Substitutions in an Antibody Fv Against a DUF6415 Family Protein

The target is a DUF6415 family natural product biosynthesis protein from Streptomyces lydicus, and the binder is an antibody Fv made of a heavy and a light chain.

Target: MDDKMARRGSYNADRMHAIVKAGENLIATTPFPPPRELEQYIRLLDRCLHILCSSAEERWGTLRKHSPEQLAFRRAIDYSRSAQAAGPGTGFVSATAYARGLWWAMKTLVDLAQ

Starting binder: VH: EVKLLESGPGLVQPSQTLSLTCTVSGFSLTSYWVSWVRQPPGKGLEWIAAINTGGSTDYNSALKSRLSINRDTSKSQVFLKMNSLQTEDTAIYFCTRDSISNPFDYWGPGTMVTVSS VL: DIQMTQSPPSLSASLGDKVTITCQASQDVTKYVAWYQQKPGKAPRQLIRYASNLELGTPSRFSGSGSGRDFSFSISNVASEDIASYYCLQYDHVDTFGAGTKLEIK

Folding the sequences together gives this model.
Amino acid sequence: MDDKMARRGSYNADRMHAIVKAGENLIATTPFPPPRELEQYIRLLDRCLHILCSSAEERWGTLRKHSPEQLAFRRAIDYSRSAQAAGPGTGFVSATAYARGLWWAMKTLVDLAQ
Amino acid sequence: EVKLLESGPGLVQPSQTLSLTCTVSGFSLTSYWVSWVRQPPGKGLEWIAAINTGGSTDYNSALKSRLSINRDTSKSQVFLKMNSLQTEDTAIYFCTRDSISNPFDYWGPGTMVTVSS
Amino acid sequence: DIQMTQSPPSLSASLGDKVTITCQASQDVTKYVAWYQQKPGKAPRQLIRYASNLELGTPSRFSGSGSGRDFSFSISNVASEDIASYYCLQYDHVDTFGAGTKLEIK
């Protein structure tokens, strides 16, 4: 039992910070990221965001309703879902913009978890 | 199938205490919040109280001094008490499922509470 | 607390019409508005969350839009089963419902 719960809860802050940091140059500072690396990173971010959003709802569902902290997590989750729904489009420019949106969503969720 | 069902006394006298029970099925009280919303006859909807997955509570500020909410997770039940009833508290009382990102997505049928001498 | 000003308080429509209901929040609530349908003698049913997201089972003739303070809810091709009261809810702050709009079919 604890192994399944530990696996969900063991997606820990250090691993998530490392994923955000790994994309910092690729997404936030590089104007033309290599397409194959961009695609791989998009898939990684998408998987991480699903995990983070599910964990956030479960872990912070114990916060007092309407507290500033609870509302901040809701806004971050909704931002993530909107970013994921936008999709990469059909060109390199739109795929890069999509990846940046996902990266900011992940950074926001990771920063709030501190 | 998600279901919520309210039960209560129906008729209550002013100054008495209201006790309502919400029995839920199809979800766990440790996974979703439960809120109470009331509706006076012919009038609109008013959120009055919530209990979160960890058992912490929140109340409508206008009613907070008269309300308490608690639960028994093993019985899938949420309890609402309201003290010092007035005729203005006459309403249909609903329990509804609530969560951080999706408000009031499933509702019970409601239970009518009439406060009358 | 945030006030939700819902207009109009009542509507009369013919079958097949398009109707629009509005809610104005007293403060910016971003997109945290939901819409509920309540048929006579029944509990409310959630139709829309996050201003425009249709809940599972909501017919596509229902739609919502808006952000900030101004929100709209529309029913295209009104049908007899749409006779109900409709409520907006803001849930960015302490949950606050609009006063409701009663839809009648003439």
């Amino acid at each position: 039992m604890d192994d399944k719960m530990a696996r969900r809860g063991s997606y820990n802050a250090d691993r998530m910070h490392a994923i955000v940091k790994a994309g910092e140059n690729l997404i936030a500072t590089t104007p033309f990221p290599p397409p194959r690396e961009l695609e791989q990173y998009i898939r990684l971010l998408d998987r991480c965001l699903h995990i983070l959003c599910s964990s956030a709802e479960e872990r912070w569902g114990t916060l007092r309703k309407h507290s500033p902290e609870q509302l901040a997590f809701r806004r971050a989750i909704d931002y993530s879902r909107s970013a994921q729904a936008a999709g990469p489009g059909t060109g390199f420019v739109s795929a890069t913009a999509y990846a940046r949106g996902l990266w900011w969503a992940m950074k926001t969720l990771v920063d709030l978890a501190q | 199938e998600v279901k919520l069902l309210e039960s209560g006394p129906g008729l209550v006298q002013p100054s008495q205490t209201l006790s309502l029970t919400c029995t839920v099925s199809g979800f766990s009280l440790t996974s979703y919040w439960v809120s109470w919303v009331r509706q006076p006859p012919g009038k609109g909807l008013e959120w009055i109280a919530a209990i979160n997955t960890g058992g912490s509570t929140d109340y409508n500020s206008a009613l907070k001094s008269r309300l308490s909410i608690n639960r028994d997770t093993s019985k899938s039940q949420v309890f609402l008490k309201m003290n010092s009833l007035q005729t203005e508290d006459t309403a249909i009382y609903f329990c509804t499922r609530d969560s951080i990102s999706n408000p009031f997505d499933y509702w019970g049928p409601g239970t009518m509470v009439t406060v009358s001498s | 607390d945030i006030q939700m000003t819902q207009s109009p308080p009542s509507l009369s429509a013919s079958l097949g019409d398009k109707v629009t209901i509005t809610c104005q929040a007293s403060q910016d609530v971003t997109k945290y508005v939901a819409w509920y349908q309540q048929k006579p003698g029944k509990a409310p049913r959630q139709l829309i969350r996050y201003a425009s997201n249709l809940e599972l089972g909501t017919p596509s003739r229902f739609s919502g839009s808006g952000s900030g303070r101004d929100f709209s809810f529309s029913i295209s091709n009104v049908a007899s089963e749409d006779i109900a009261s409709y409520y907006c809810l803001q849930y960015d702050h302490v949950d606050t419902f609009g006063a409701g709009t009663k839809l009648e079919i003439k």

Every structure and every binding effect described here was computed, and none was measured in a laboratory. Residues are numbered sequentially along each chain as shown, so the numbers may differ from standard antibody schemes.

Q: The starting binder is the first template. Heavy Thr57 sits in CDR-H2. Indicate whether heavy T57I raises, lowers, or preserves predicted binding to the target.

A: Preserves it, according to the prediction, and the template stays as it was. Heavy Thr57 makes only slight contact with target Arg64, and Ile57 makes no steady contact at all. Nearby, heavy Asp58 trades a hydrogen bond with target His66 for one to the backbone of target Lys65, while heavy Trp47 loses its packing on His66. The likely reason for the small effect is that this side chain does little at the interface in either form.

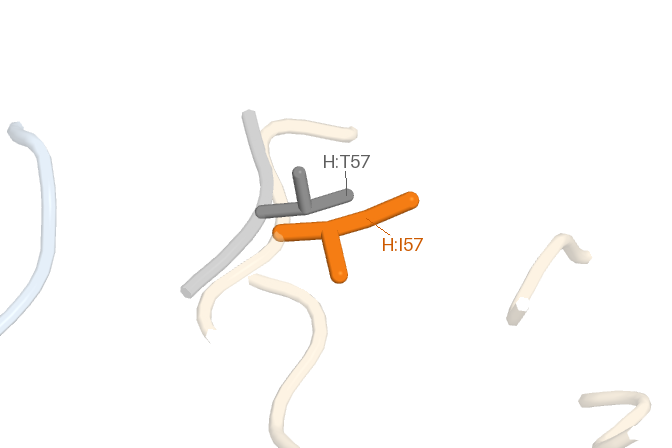
Close-up of heavy T57I, with the old side chain in gray and the new one in orange; no target residue, which would be blue, is close enough to be drawn. Dashes in these pictures mark polar contacts in a single prediction; the description keeps to bonds found in a majority of the models.

Q: Light Tyr32 sits in CDR-L1. If we make light Y32W, do we lose predicted affinity?

A: Yes, predicted affinity falls, and the template is kept. Light Tyr32 packs against target Arg74, Arg75 and Asp78, and also hydrogen-bonds to Asp78. With tryptophan there, the model does not settle on a trustworthy placement, so the new contacts cannot be read with any confidence. Both residues are aromatic, but tryptophan is larger; perhaps the space that suits tyrosine does not suit the bigger ring system.

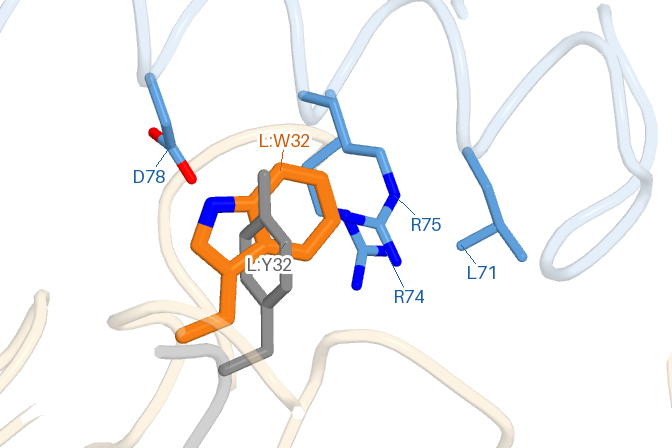
Close-up of light Y32W with target residues Leu71, Arg74, Arg75 and Asp78.

Q: Light Tyr91 sits in CDR-L3. If the binder carried light Y91K, would its predicted binding to the target get stronger?

A: No, it is expected to weaken instead, so the substitution is dropped. In the template, the backbone of light Tyr91 hydrogen-bonds to target Arg74. The model gives no dependable placement for the lysine variant, so the fate of that bond is unclear. A plausible reason for the loss is charge: lysine brings a positive side chain to a spot beside a positive arginine.

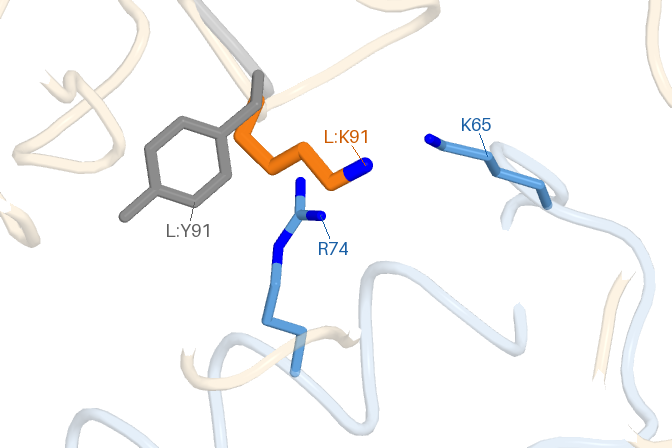
Close-up of light Y91K, laid onto the earlier design's pose, with target residues Lys65 and Arg74.

Q: Two heavy chain substitutions come together, one in CDR-H1 and one in CDR-H3. Indicate whether heavy W33L with heavy I100V raises, lowers, or preserves predicted binding to the target.

A: Raises it, by prediction, and the pair becomes part of the template. Heavy Trp33 hydrogen-bonds to the backbone of target Gly61 and packs on Gly61, Lys65 and Gln70; Leu33 packs on Trp60 and Lys65 instead. Heavy Ile100 packs on target Glu57, Gln70 and Arg74, while Val100 packs on Glu57, Trp60 and Arg74 and keeps its backbone hydrogen bond to Arg74. Heavy Ala50 now packs on Lys65, and heavy Asn52 and Thr53 pack on Gly61, although light His93 loses a backbone hydrogen bond to His66. Both new side chains are smaller, which may let the neighboring loops sit closer. The trial does not show which substitution matters more.

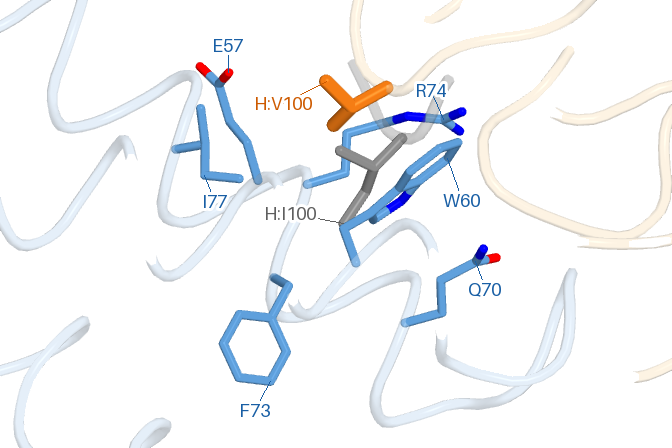
Close-up of heavy I100V with target residues Glu57, Trp60, Gln70, Phe73, Arg74 and Ile77.

Q: The next pair spans both chains, in CDR-H2 and CDR-L3. If we make heavy S56Q and light Y91Q, do we lose predicted affinity?

A: Yes, affinity is predicted to fall, and neither substitution is kept. Heavy Ser56 has no steady contact with the target, and Gln56 makes only weak ones with Thr62, Leu63 and Arg64. Light Tyr91 both packs on target Arg74 and hydrogen-bonds to it through its backbone; Gln91 keeps the bond but loses the packing. Elsewhere, heavy Leu33 no longer packs on Lys65, and heavy Val100 loses its backbone hydrogen bond to Arg74. Losing the aromatic ring over Arg74 may contribute, but the two substitutions were not separated.

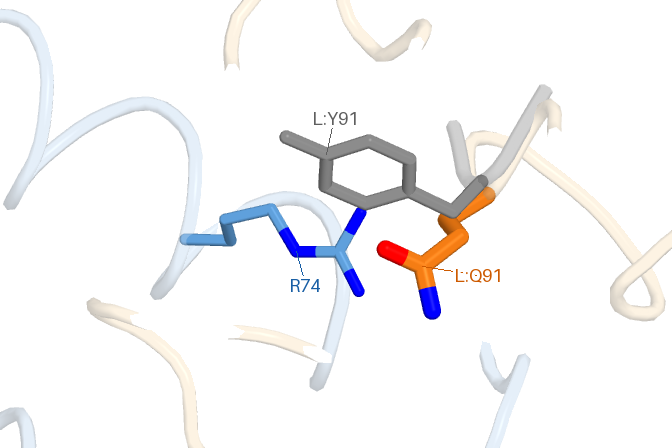
Close-up of light Y91Q with target residue Arg74.

Q: Heavy Asp98 sits in CDR-H3. If the binder carried heavy D98E, would its predicted binding to the target get stronger?

A: Yes, it is predicted to get stronger, and Glu98 enters the template. Heavy Asp98 forms a salt bridge with target Lys65; Glu98 forms salt bridges with both Lys65 and Arg74. Glutamate has the same negative charge on a longer side chain, which probably helps it serve two positive partners. In CDR-H2, the side chains of heavy Asn52 and Ser56 gain hydrogen bonds to the backbones of Gly61 and Thr62, and heavy Gly54 gains a backbone-to-backbone bond with Gly61. Heavy Ala50 gives up its packing on Lys65.

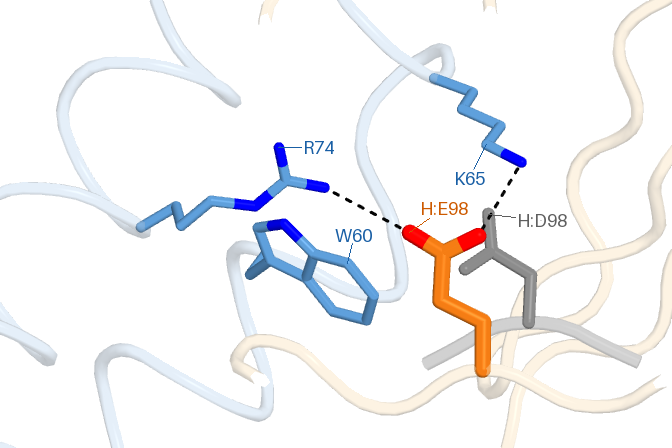
Close-up of heavy D98E with target residues Trp60, Lys65 and Arg74.

Q: Heavy Val100 is now the template residue in the middle of CDR-H3. Indicate whether heavy V100L raises, lowers, or preserves predicted binding to the target.

A: Lowers it, in the model's estimate, so valine stays. Heavy Leu100 packs on the same target residues as Val100, namely Glu57, Trp60, Arg74 and Ile77, but the backbone hydrogen bond to Arg74 disappears. The hydrogen bonds that heavy Asn52, Gly54 and Ser56 make to Gly61 and Thr62 are lost as well, while heavy Leu33 gains packing on Gly61. Leucine is as greasy as valine but larger, so the extra bulk may be what disturbs the fit.

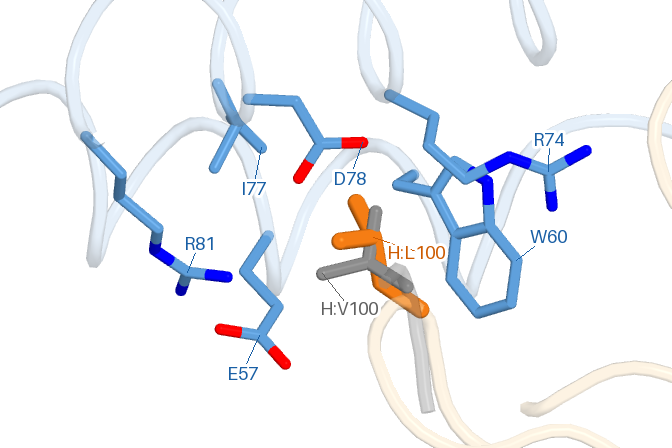
Close-up of heavy V100L with target residues Glu57, Trp60, Arg74, Ile77, Asp78 and Arg81.

Q: Back at heavy position 98, the template holds glutamate. If we make heavy E98Y, do we lose predicted affinity?

A: Yes, predicted affinity drops, and glutamate remains. Heavy Glu98 holds salt bridges with target Lys65 and Arg74. Tyr98 hydrogen-bonds to the same two residues and packs on Trp60 and Lys65, so it is far from idle. What it lacks is a negative charge, and that is the likely cost next to two positive side chains. Heavy Val100 also loses its packing on Ile77.

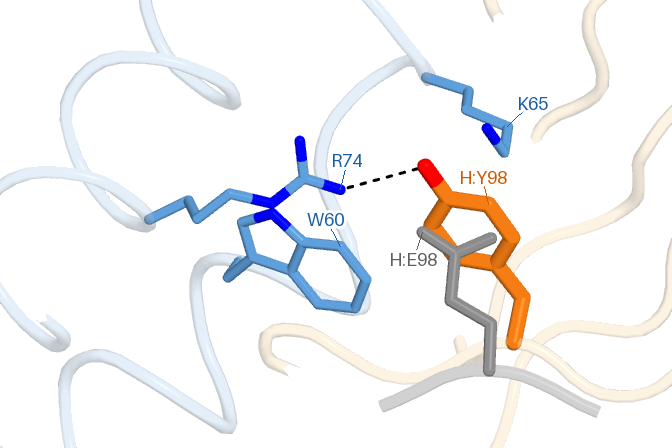
Close-up of heavy E98Y with target residues Trp60, Lys65 and Arg74.

Q: Two aromatic residues arrive together, in CDR-H2 and CDR-H3. If the binder carried heavy D58Y and heavy V100W, would its predicted binding to the target get stronger?

A: No, it is predicted to become much weaker, and the template is unchanged. Heavy Asp58 packs on target Lys65; Tyr58 packs on Arg64 and Lys65 and hydrogen-bonds to the Lys65 backbone. Heavy Trp100 keeps the backbone bond to Arg74, adds a hydrogen bond to Glu57, and packs on Glu57, Trp60, Ile77 and Asp78, but no longer on Arg74. Against these gains, heavy Leu33 loses its packing on Lys65, and heavy Gly54 and Ser56 lose their hydrogen bonds to Gly61 and Thr62. Two bulky rings may strain the fit, though the trial cannot say which one does more harm.

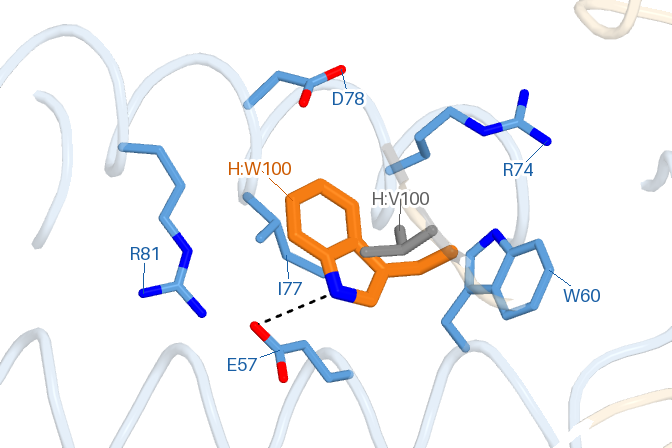
Close-up of heavy V100W with target residues Glu57, Trp60, Arg74, Ile77, Asp78 and Arg81.

Q: The same CDR-H3 position can also take a charged residue. Indicate whether heavy V100D raises, lowers, or preserves predicted binding to the target.

A: Lowers it, the prediction says, and valine is retained. Heavy Asp100 gains a salt bridge with target Arg81 and keeps the backbone hydrogen bond to Arg74. However, its negative charge also lies close to target Glu57 and Asp78, and that repulsion probably outweighs the new attraction. Heavy Glu98 loses its salt bridge with Arg74, and the hydrogen bonds from heavy Gly54 and Ser56 go too, even though heavy Trp47 and Ala50 now pack on Lys65.

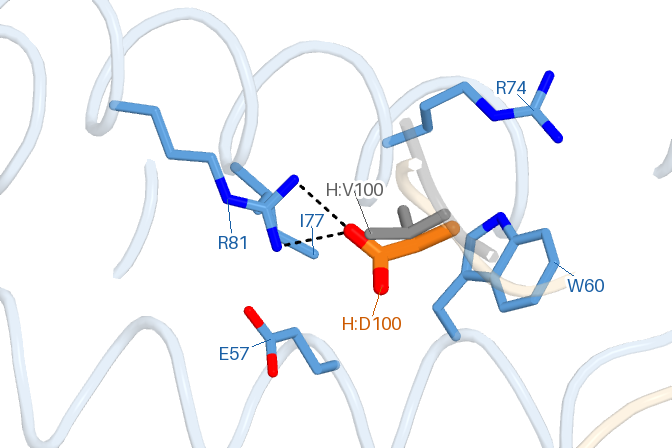
Close-up of heavy V100D with target residues Glu57, Trp60, Arg74, Ile77 and Arg81.

Q: Heavy Asp58 sits in CDR-H2. If we make heavy D58E, do we lose predicted affinity?

A: No, we gain it, by prediction, and Glu58 joins the template. In the current template, heavy Asp58 packs on target Lys65 but forms no salt bridge. Glu58 keeps that packing and adds a salt bridge with Arg64, perhaps because its longer side chain carries the same charge farther. Heavy Trp47 and Ala50 also come to pack on Lys65. The gain holds even though heavy Gly54 and Ser56 lose their hydrogen bonds to Gly61 and Thr62.

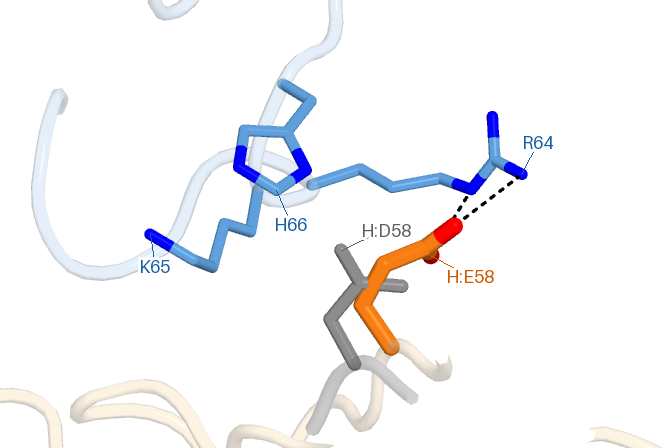
Close-up of heavy D58E with target residues Arg64, Lys65 and His66.

Q: Three substitutions come together, in CDR-H2, CDR-L1 and CDR-L3. If the binder carried heavy T57D, light T30L and light H93G, would its predicted binding to the target get stronger?

A: Yes, it is expected to get stronger, and all three enter the template. Heavy position 57 has no steady contact with the target before or after. Light Thr30 only grazes target Arg75, whereas Leu30 packs on it. Light His93 has a weak contact with His66, whereas Gly93 makes a backbone hydrogen bond to it. Light Tyr50 gains packing on Asp78, and light Asp95 loses a backbone hydrogen bond to His66. The larger nonpolar surface of leucine may help, but the credit cannot be divided among the three.

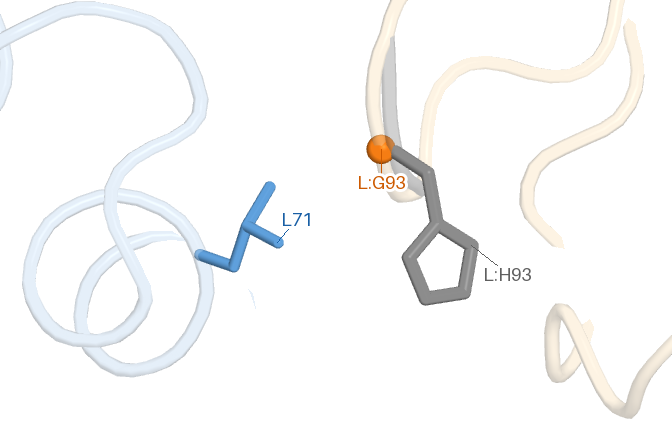
Close-up of light H93G with target residue Leu71.

Q: Heavy Gly54 sits in CDR-H2. Indicate whether heavy G54A raises, lowers, or preserves predicted binding to the target.

A: Preserves it, as far as the model can tell, and glycine stays. Heavy Gly54 lies only loosely against target Gly61 and Thr62, while Ala54 packs on Thr62. Alanine adds a single methyl group, probably too small a change to shift the balance much.

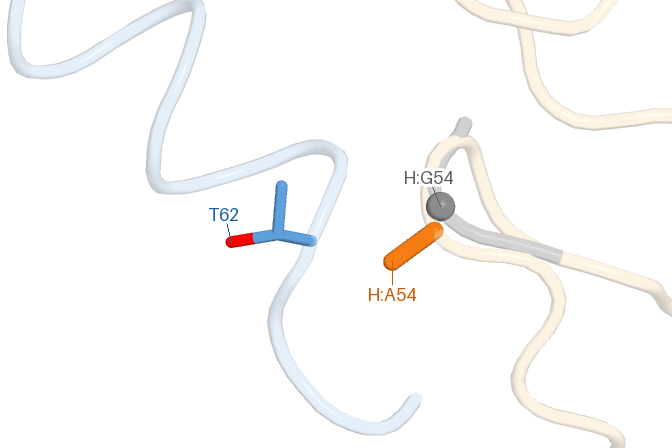
Close-up of heavy G54A with target residue Thr62.

Q: Three heavy chain substitutions come together, one in CDR-H1 and two in CDR-H3. If we make heavy L33Y, heavy S99P and heavy S101T, do we lose predicted affinity?

A: Yes, and the predicted loss is large, so none is kept. On paper the contacts look richer. Heavy Tyr33 keeps the packing of Leu33 on target Trp60, Gly61 and Lys65, and adds hydrogen bonds to Gln70 and to the backbones of Trp60 and Leu63. Heavy Thr101 keeps the hydrogen bond of Ser101 to Arg81 and adds packing on Ile77, Asp78 and Arg81. Position 99 touches Trp60 and Arg74 only weakly, as serine or as proline. Meanwhile, heavy Asn52 loses its hydrogen bond to the Gly61 backbone, heavy Glu98 its packing on Trp60, and heavy Val100 its packing on Arg74. These losses do not clearly explain so large a drop, and the trial does not reveal which substitution is responsible.

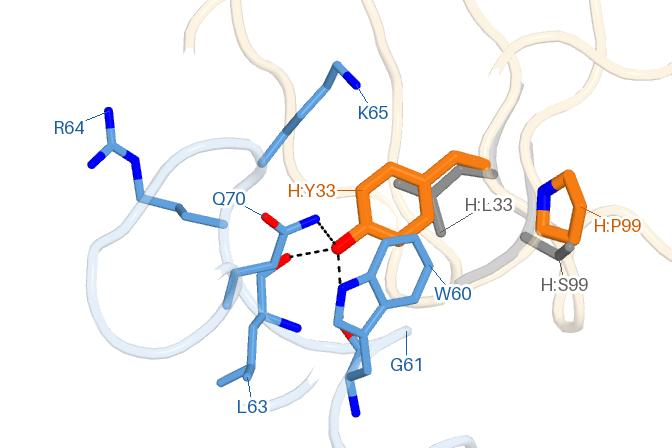
Close-up of heavy L33Y and heavy S99P with target residues Trp60, Gly61, Leu63, Arg64, Lys65 and Gln70.

Q: Heavy Ser99 can also be changed alone. If the binder carried heavy S99T, would its predicted binding to the target get stronger?

A: No, predicted binding stays about the same, and serine is kept. Both Ser99 and Thr99 have only weak contacts with target Trp60 and Arg74. The two side chains are alike in polarity and close in size, which fits the small effect.

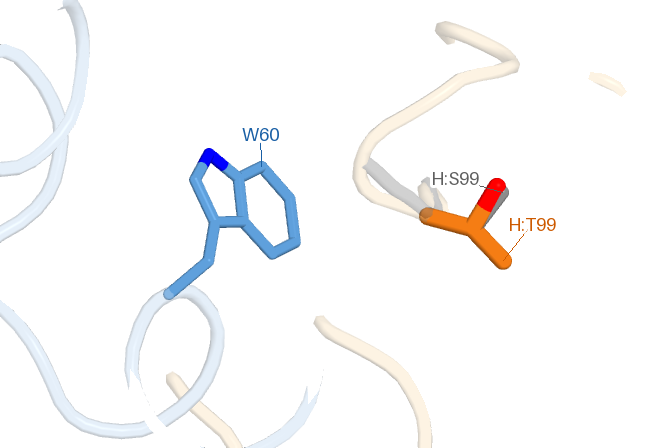
Close-up of heavy S99T with target residue Trp60.

The best design overall is the template as it stood after heavy T57D, light T30L and light H93G were added. It also carries heavy W33L, D58E, D98E and I100V, and it is predicted to bind far better than the starting binder.

Final binder: VH: EVKLLESGPGLVQPSQTLSLTCTVSGFSLTSYLVSWVRQPPGKGLEWIAAINTGGSDEYNSALKSRLSINRDTSKSQVFLKMNSLQTEDTAIYFCTRESVSNPFDYWGPGTMVTVSS VL: DIQMTQSPPSLSASLGDKVTITCQASQDVLKYVAWYQQKPGKAPRQLIRYASNLELGTPSRFSGSGSGRDFSFSISNVASEDIASYYCLQYDGVDTFGAGTKLEIK

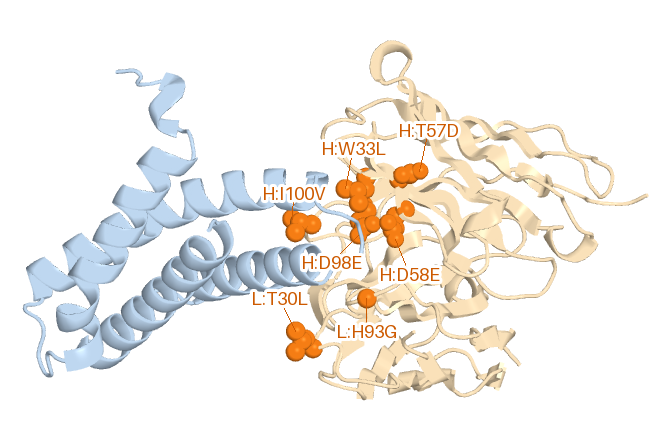
The whole final complex, with the target in pale blue, the binder in pale orange, and the side chains that differ from the start shown as orange spheres.

What does this target want from a binder? The predictions favor negative charge opposite its positive patch. Glutamate does best at heavy 98, facing Lys65 and Arg74, and at heavy 58, facing Arg64. Tyrosine at heavy 98 is predicted to be worse even though it hydrogen-bonds well. Charge must still be placed with care: aspartate at heavy 100 lies near Glu57 and Asp78, and predicted binding falls.

Heavy 100 favors a compact, nonpolar side chain. Valine is preferred there over leucine, and tryptophan appears only in a pair that does much worse. Leucine at heavy 33 belongs to a favorable pair and tyrosine to a very unfavorable trio, so the preference for leucine is suggestive rather than proven.

On the light chain, the predictions favor keeping Tyr32, which contacts Arg74, Arg75 and Asp78, and Tyr91, which sits on Arg74. Lysine at light 91 is best avoided, and glutamine there looks unhelpful, though it was tried only alongside another substitution. Leucine at light 30 and glycine at light 93 are reasonable choices, but they were tested only together.

Heavy 54 and 99 tolerate the small single changes tried, and heavy 57 tolerates isoleucine, so these positions offer little leverage. Finally, more contacts do not guarantee a better prediction: bulky or multiple substitutions can add new ones and still cost the binder dearly.